# A nanobody against the toxin RelE

A lysine on a helix of RelE, an addiction module toxin, sits where the first two binding loops of the starting nanobody, CDR1 and CDR2, meet. The third loop, CDR3, reaches toward a tyrosine and a group of charged target residues.

Target sequence: MPIFALKKIEAIIGKQEFFEIIIDGKSQYEDFCDKIKGNQQYNSELKTILSYMDLVANLQSLPEKRFKDITLAKETVKEYEFKSKNLRAYAFHIKKTGKLVAYWGFKNSQKKDIVKFRSIKKQYLQSLEK

Starting nanobody: QVQLVESGGGLVQAGGSLRLSCAASGYTSNILRMGWFRQAPGKEREGVAAMFLITGRTLYADSVKGRFTISRDKGKNTVYLQMDSLKPEDTATYYCAAFYLSEGGRSSIQWGQGTQVTVSS

Folding the sequences together gives this model.
């Protein structure tokens, strides 16, 4: 069972709080930032996605090409995809605290990344049951 | 590094107006939002107004809504705070702030030196 910690995403100011996930002491956000280091286009897109999260945190709507509900049928915990041209971020809803951003990836690995995202969501929710 | 230079403070009578400006220079491409905080003697620093640079979304403290307006120069990293209908309780040191992503994606705040606004009765 991984050890989970949440860290508030300070870039986002709104009615809903956004958190990043830390798994066994490793920040998924920081690992992704390291992966895109030195790429000006990707770093510009990272800022764009954070700005979209801020709009959502303030209950503003975005088109589906930017923000999409990807919740599977029968799932009670909502799942979301934030999109830029090349980047994706995946979040799920948590009560009272808003949204938990659990995975970051690229457009061209979307299918694999959603599987990883959903695995992390399942493990996190199981960790709360004890 | 990001550097912030404020200007436009001064002494003004109640009901008057001032316009503060803040120019950001240096490594400005990583700035997410810019804004203004203020601090009166013996009080905590409080947020006044902010603008998210990519989306244009603005925030205002309840105490200044309808009186203060944050704006920016098109294509520049300069923000302005237009302060109208000033009251003695607006007297404070006003600080420009830039919230930006440092290396590794962590959020940081850069502060300006502050500019004094004094509103006399």
């Amino acid at each position: 069972m991984p050890i989970f910690a949440l860290k508030k995403i300070e870039a986002i100011i709104g009615k809903q709080e956004f958190f990043e996930i830390i798994i066994d002491g490793k920040s998924q956000y920081e690992d992704f930032c390291d992966k895109i280091k030195g790429n000006q286009q990707y770093n510009s897109e990272l800022k764009t996605i954070l700005s979209y999260m801020d709009l959502v945190a303030n209950l503003q709507s975005l088109p589906e090409k930017r923000f999409k509900d990807i919740t599977l049928a029968k799932e009670t915990v909502k799942e979301y995809e934030f999109k830029s041209k090349n980047l994706r971020a995946y979040a799920f809803h948590i009560k009272k605290t808003g949204k938990l951003v659990a995975y970051w990836g690229f457009k061209n690995s979307q299918k694999k990344d959603i599987v990883k995202f959903r695995s992390i969501k399942k493990q996190y929710l199981q960790s709360l049951e004890k | 590094q990001v550097q912030l230079v404020e200007s436009g403070g001064g002494l003004v009578q109640a009901g008057g107006s001032l316009r503060l400006s803040c120019a950001a220079s240096g490594y400005t491409s990583n700035i997410l939002r810019m804004g203004w905080f203020r601090q009166a003697p013996g009080k905590e620093r409080e947020g006044v107004a902010a603008m998210f640079l990519i989306t244009g979304r603005t925030l205002y403290a309840d105490s200044v809504k309808g009186r203060f307006t944050i704006s920016r120069d098109k294509g520049k990293n300069t923000v302005y705070l237009q302060m109208d209908s000033l009251k003695p309780e607006d007297t404070a040191t006003y600080y420009c702030a830039a919230f930006y992503l440092s290396e590794g994606g962590r959020s940081s705040i850069q502060w300006g030196q502050g500019t004094q606004v004094t509103v006399s009765s």

All structures and outcomes here are model predictions, and experiments might show something different. Numbering runs sequentially along each chain rather than following an antibody scheme. Each round modifies the parent sequence, meaning the best design so far, and only an improvement replaces it.

## CDR3 and the target's glutamates

In round 1, predicted binding for Gly105Lys + Arg106Tyr is about level with the parent sequence, which stays. Binder Arg106 forms salt bridges with target Glu20 and Glu30, whereas tyrosine lies against target Ile9, Tyr29 and Leu50 and hydrogen-bonds to target Trp104. Binder position 105 loses its backbone hydrogen bond to target Tyr29. Aromatic packing may offset the lost polar bonds.

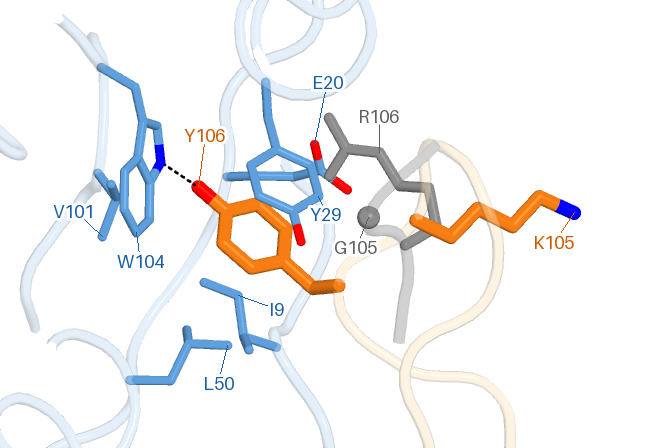
Arg106Tyr + Gly105Lys near target Glu20, Tyr29 and Trp104, with the old binder laid onto the new pose, old side chains gray, new ones orange and target residues blue. Only one of the repeated predictions is pictured each time, with dashes for its possible hydrogen bonds; the text counts only contacts that most of the models share.

If Glu103Asp + Ser107Arg is made in round 2, binding is expected to be far poorer. The shorter aspartate loses the salt bridge to target Lys37. The new arginine pairs with target Glu20 while binder Arg106 loses that partner, suggesting that the arginines compete.

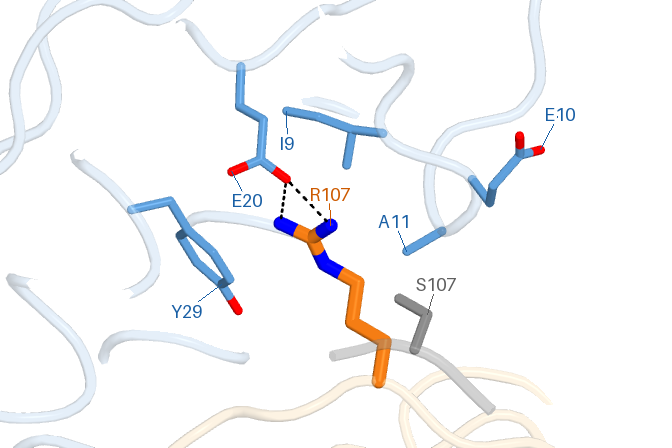
Ser107Arg near target Ile9, Glu20 and Tyr29.

## CDR1 and its neighboring loops

For round 3's Leu32Gln + Leu59Tyr, the computed verdict is unfavorable. The original leucines rest against target Lys47 and Ile13, respectively. Glutamine only grazes the target and tyrosine finds no lasting contact, so lost nonpolar packing is a plausible cause.

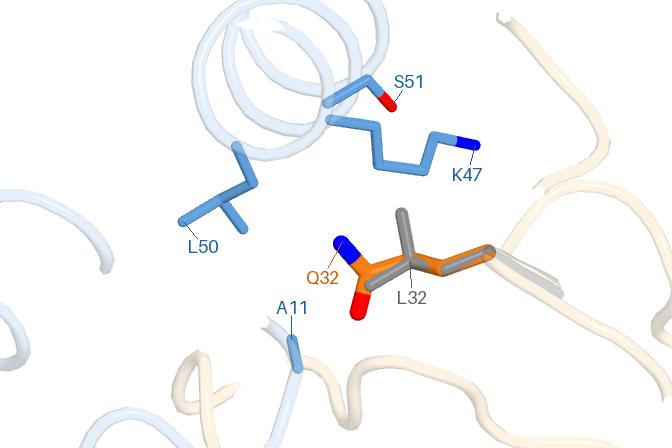
Leu32Gln near target Ala11, Lys47 and Leu50.

In round 4, modelled binding for Leu32Ile + Ser107Asn is far weaker. Isoleucine branches closer to the backbone than leucine and might fit poorly beside target Lys47. However, the variant cannot be placed reliably, so no contacts explain the result.

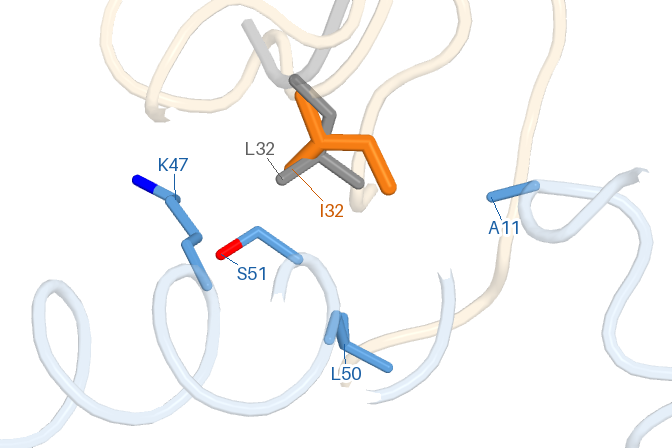
Leu32Ile near target Lys47, Leu50 and Ser51.

With Arg33Leu + Gly105Tyr in round 5, binding is predicted to fall sharply, and the pose is again uncertain. Leucine cannot reproduce the arginine side chain's hydrogen bond to the backbone of target Ala11. Tyrosine adds bulk where the binder's backbone meets target Tyr29. Either could matter.

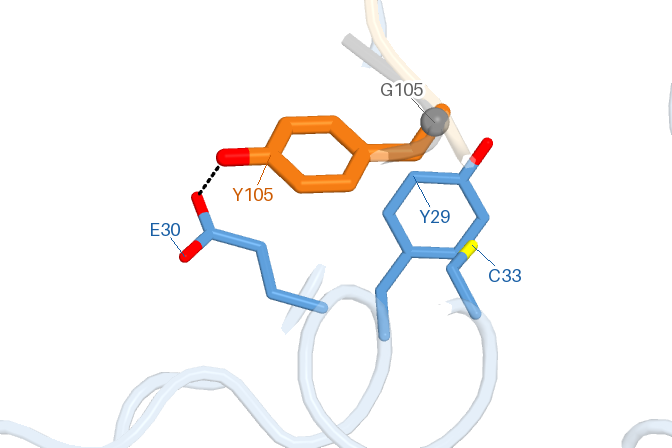
Gly105Tyr near target Tyr29, Glu30 and Cys33.

## CDR2 along the target helix

Round 6 brings Thr55Met + Ser107Lys, and the predicted verdict is strongly unfavorable. Methionine keeps threonine's contact with target Leu55 but exchanges target Ser51 for Leu62, while lysine pairs with target Glu20. The nanobody shifts, and its Arg57 loses a hydrogen bond to target Ile13. The new contacts may come at the expense of the overall fit.

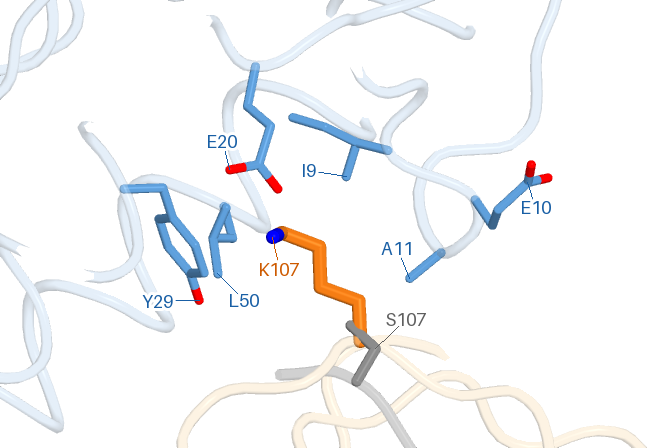
Ser107Lys near target Ile9, Glu20 and Tyr29.

In round 7, computed binding for Asn30Arg + Arg57Thr + Leu101Trp is much weaker, with no dependable pose. Threonine cannot keep arginine's salt bridge to target Asp54, and tryptophan may crowd the spot where leucine meets target Leu50. The individual effects cannot be separated.

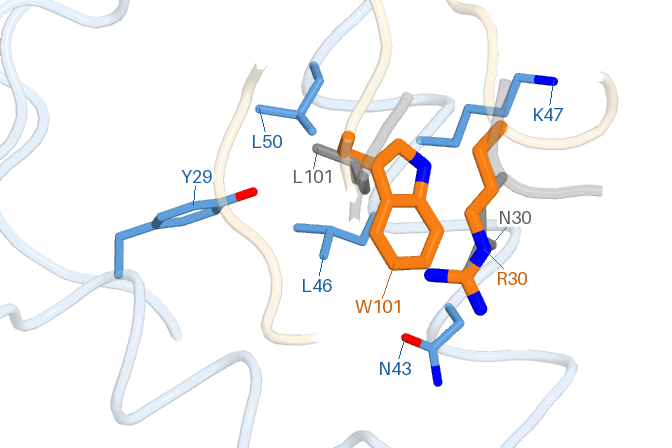
Leu101Trp + Asn30Arg near target Leu46, Lys47 and Leu50.

If Asn30Gly + Phe52Trp is made in round 8, binding is expected to improve, and this becomes the parent sequence. Binder position 30 only brushes target Lys47 before and after. Tryptophan keeps phenylalanine's contact with target Asp54 but leaves target Ile13, and binder Arg106 loses its bridge to target Glu20. These contacts do not explain the gain, though a broader ring or a more flexible CDR1 could contribute.

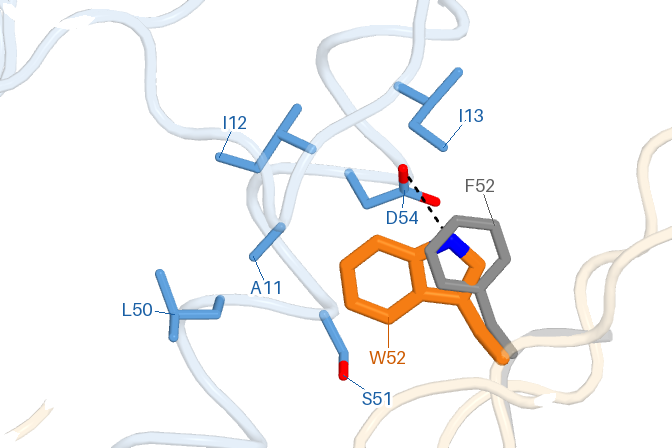
Phe52Trp near target Ile13, Ser51 and Asp54.

## Around target Ala11

For Gly105Phe + Ser107Arg in round 9, the modelled verdict is strongly unfavorable. Phenylalanine keeps the backbone bond to target Tyr29 and adds packing against target Cys33 and Leu46, while arginine reaches target Ile9 and Ala11. Yet the pose moves, and binder Arg33 lets go of target Ala11 and Ile13. Extra bulk in CDR3 may displace the other loops.

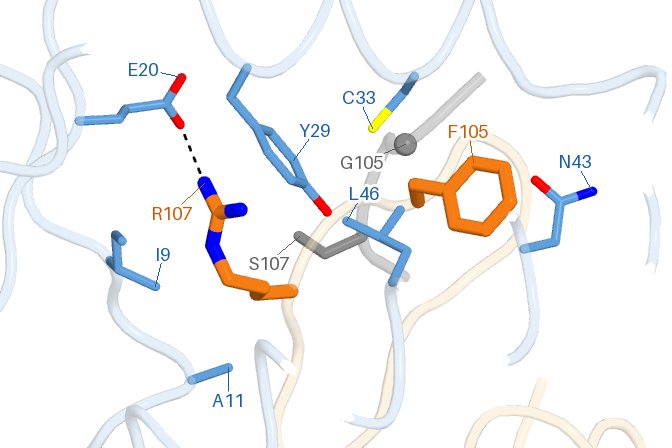
Gly105Phe + Ser107Arg near target Ile9, Tyr29 and Leu46.

In round 10, predicted binding for Arg33Lys + Ser102Asn + Ser108Lys is far below that of the parent sequence. Binder position 33 trades target Ala11 and Ile13 for a salt bridge with target Asp54. The nanobody shifts, and its Ile54 and Thr55 leave target Ser51, which may account for the drop. Neither substituted CDR3 position holds a contact before or after.

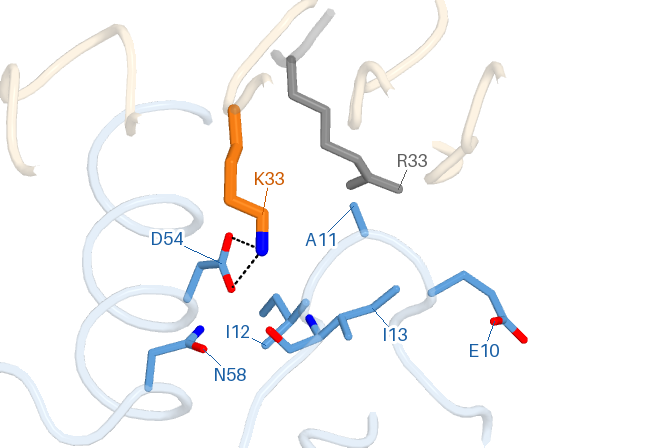
Arg33Lys near target Ala11, Ile13 and Asp54.

With Ser29Gln + Leu32Pro in round 11, binding is expected to be much poorer. Both original residues engage target Lys47, serine through its backbone and leucine through packing. Proline restricts the backbone and could distort CDR1, but there is no trustworthy pose to confirm this.

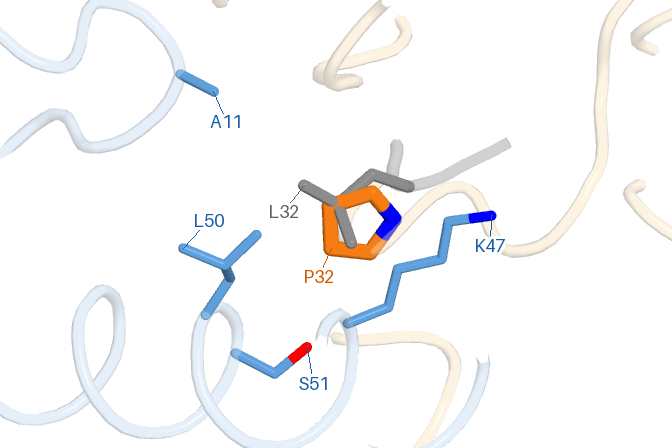
Leu32Pro near target Ala11 and Lys47.

For round 12's Arg33Lys + Phe99Leu + Ile109Arg, the predicted verdict is favorable, and all three carry forward. This time lysine keeps the hydrogen bond to target Ala11. Leucine retains phenylalanine's packing on that alanine but leaves target Glu10, while binder position 109 still has no stable contact. Binder Leu32 and Leu101 gain contacts with target Leu50 and Leu46, respectively, so closer seating against the helix may be the benefit.

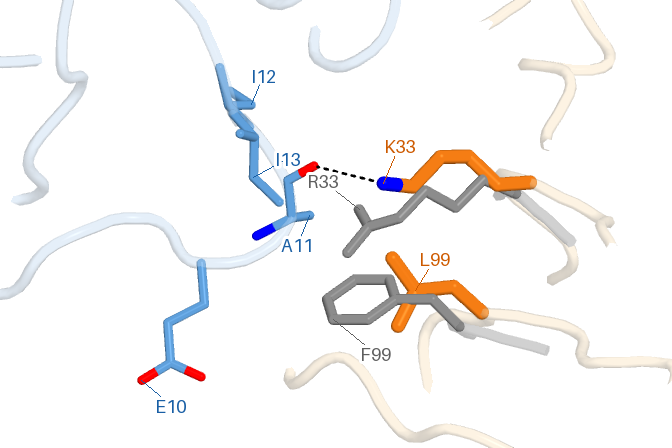
Arg33Lys + Phe99Leu near target Glu10, Ala11 and Ile13.

## The loops facing target Tyr29 and Ser51

In round 13, computed binding for Gly30Asn + Gly104Asn + Gly105Asn is lower than for the parent sequence. Binder Asn30 and Asn105 add hydrogen bonds to target Lys47 and Asn43, respectively, but binder Glu103 stops packing against target Lys37. The added bonds may not repay the loss of that contact and of glycine's backbone freedom.

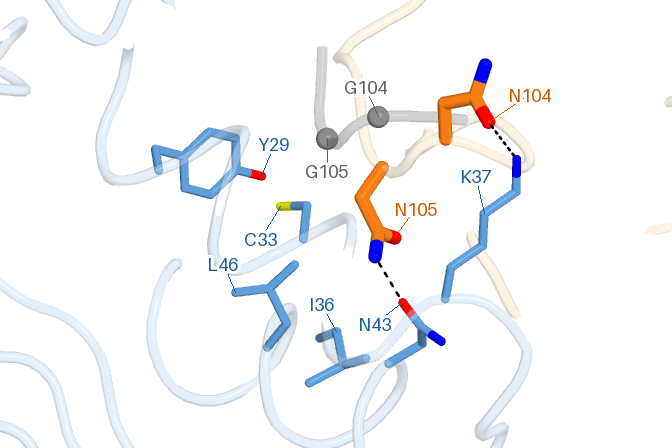
Gly105Asn + Gly104Asn near target Tyr29, Cys33 and Asn43.

If Ser29Ala + Thr55Gly + Leu99Ile is made in round 14, binding is predicted to be far poorer. Alanine preserves the backbone bond to target Lys47, and isoleucine still meets target Ala11. Glycine gives up threonine's packing against target Ser51 and Leu55, making it the likeliest cause, though it is not tested alone.

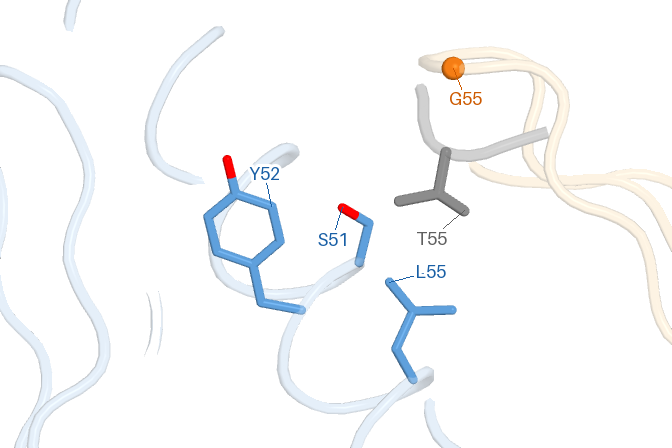
Thr55Gly near target Ser51, Tyr52 and Leu55.

For Ser102Asn + Ser108Lys in round 15, the computed verdict is favorable, and both join the parent sequence. Neither position steadily touches the target. Binder Arg106 regains contact with target Lys7 and binder Lys33 loses its bond to target Ala11, which leaves the gain unexplained. This variant differs from round 10's only by Phe99Leu + Ile109Arg, showing how much the surrounding sequence matters.

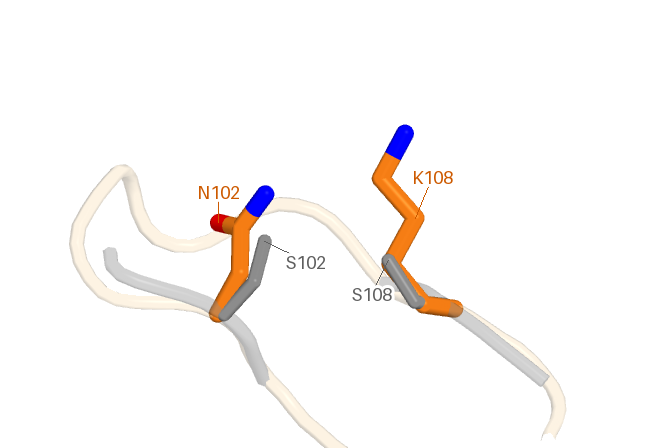
Ser102Asn + Ser108Lys, with no target residue close enough to draw.

In round 16, modelled binding for Trp52Gly + Gly105Asn is far weaker. In the parent sequence, tryptophan covers target Ala11, Ser51 and Asp54 and hydrogen-bonds to that aspartate. Glycine loses all of this, and binder Arg57 loses its salt bridge too. Asparagine's added packing around target Tyr29 apparently cannot compensate.

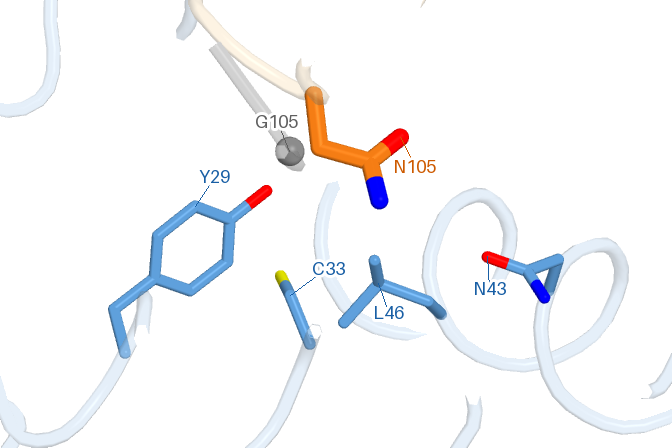
Gly105Asn near target Tyr29, Cys33 and Leu46.

With Gly30Ser + Gly105Ser + Ser107Asp in round 17, binding is expected to be much poorer. Binder positions 30 and 107 still only skim the target, while position 105 loses its backbone bond to target Tyr29. That loss may matter, as may placing a negative charge near target Glu10.

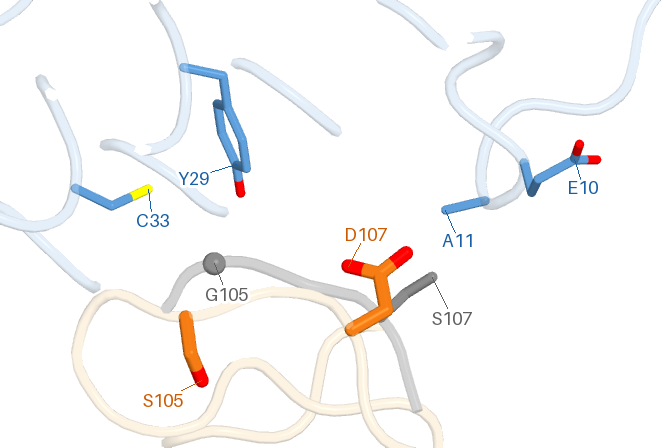
Gly105Ser + Ser107Asp near target Glu10, Ala11 and Tyr29.

## The whole interface

The best design comes from round 15 and carries Asn30Gly + Arg33Lys + Phe52Trp + Phe99Leu + Ser102Asn + Ser108Lys + Ile109Arg. It is predicted to bind far better than the starting nanobody, with a confidently modelled interface.

Final nanobody: QVQLVESGGGLVQAGGSLRLSCAASGYTSGILKMGWFRQAPGKEREGVAAMWLITGRTLYADSVKGRFTISRDKGKNTVYLQMDSLKPEDTATYYCAALYLNEGGRSKRQWGQGTQVTVSS

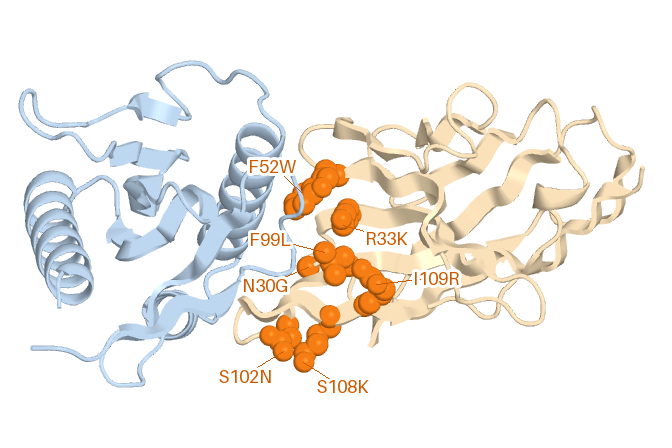
The final complex, with the target pale blue, the binder pale orange and side chains that differ from the start as orange spheres.

Along the target helix, the predictions favor a large aromatic at binder position 52 and arginine at 57, both engaging target Asp54. Binder Leu32, Ile54, Thr55 and Leu101 supply modestly sized packing groups against target Lys47, Leu50, Ser51 and Leu55, while binder Leu99 covers target Ala11. The backbones of binder Ser29 and Gly105 hydrogen-bond to target Lys47 and Tyr29. In CDR3, the favored charges are binder Glu103 opposite target Lys37 and binder Arg106 opposite target Glu20 and Glu30, although Gly105Lys + Arg106Tyr is a comparable alternative.

The predictions disfavor variants that replace binder Leu32, Thr55 or Ser107, or strip the ring from position 52, and no variant replacing Gly105 improves on its parent sequence. Because these substitutions always come with others, each warning is an inference. Overall, the predictions favor keeping all three loops seated over adding contacts that shift the nanobody.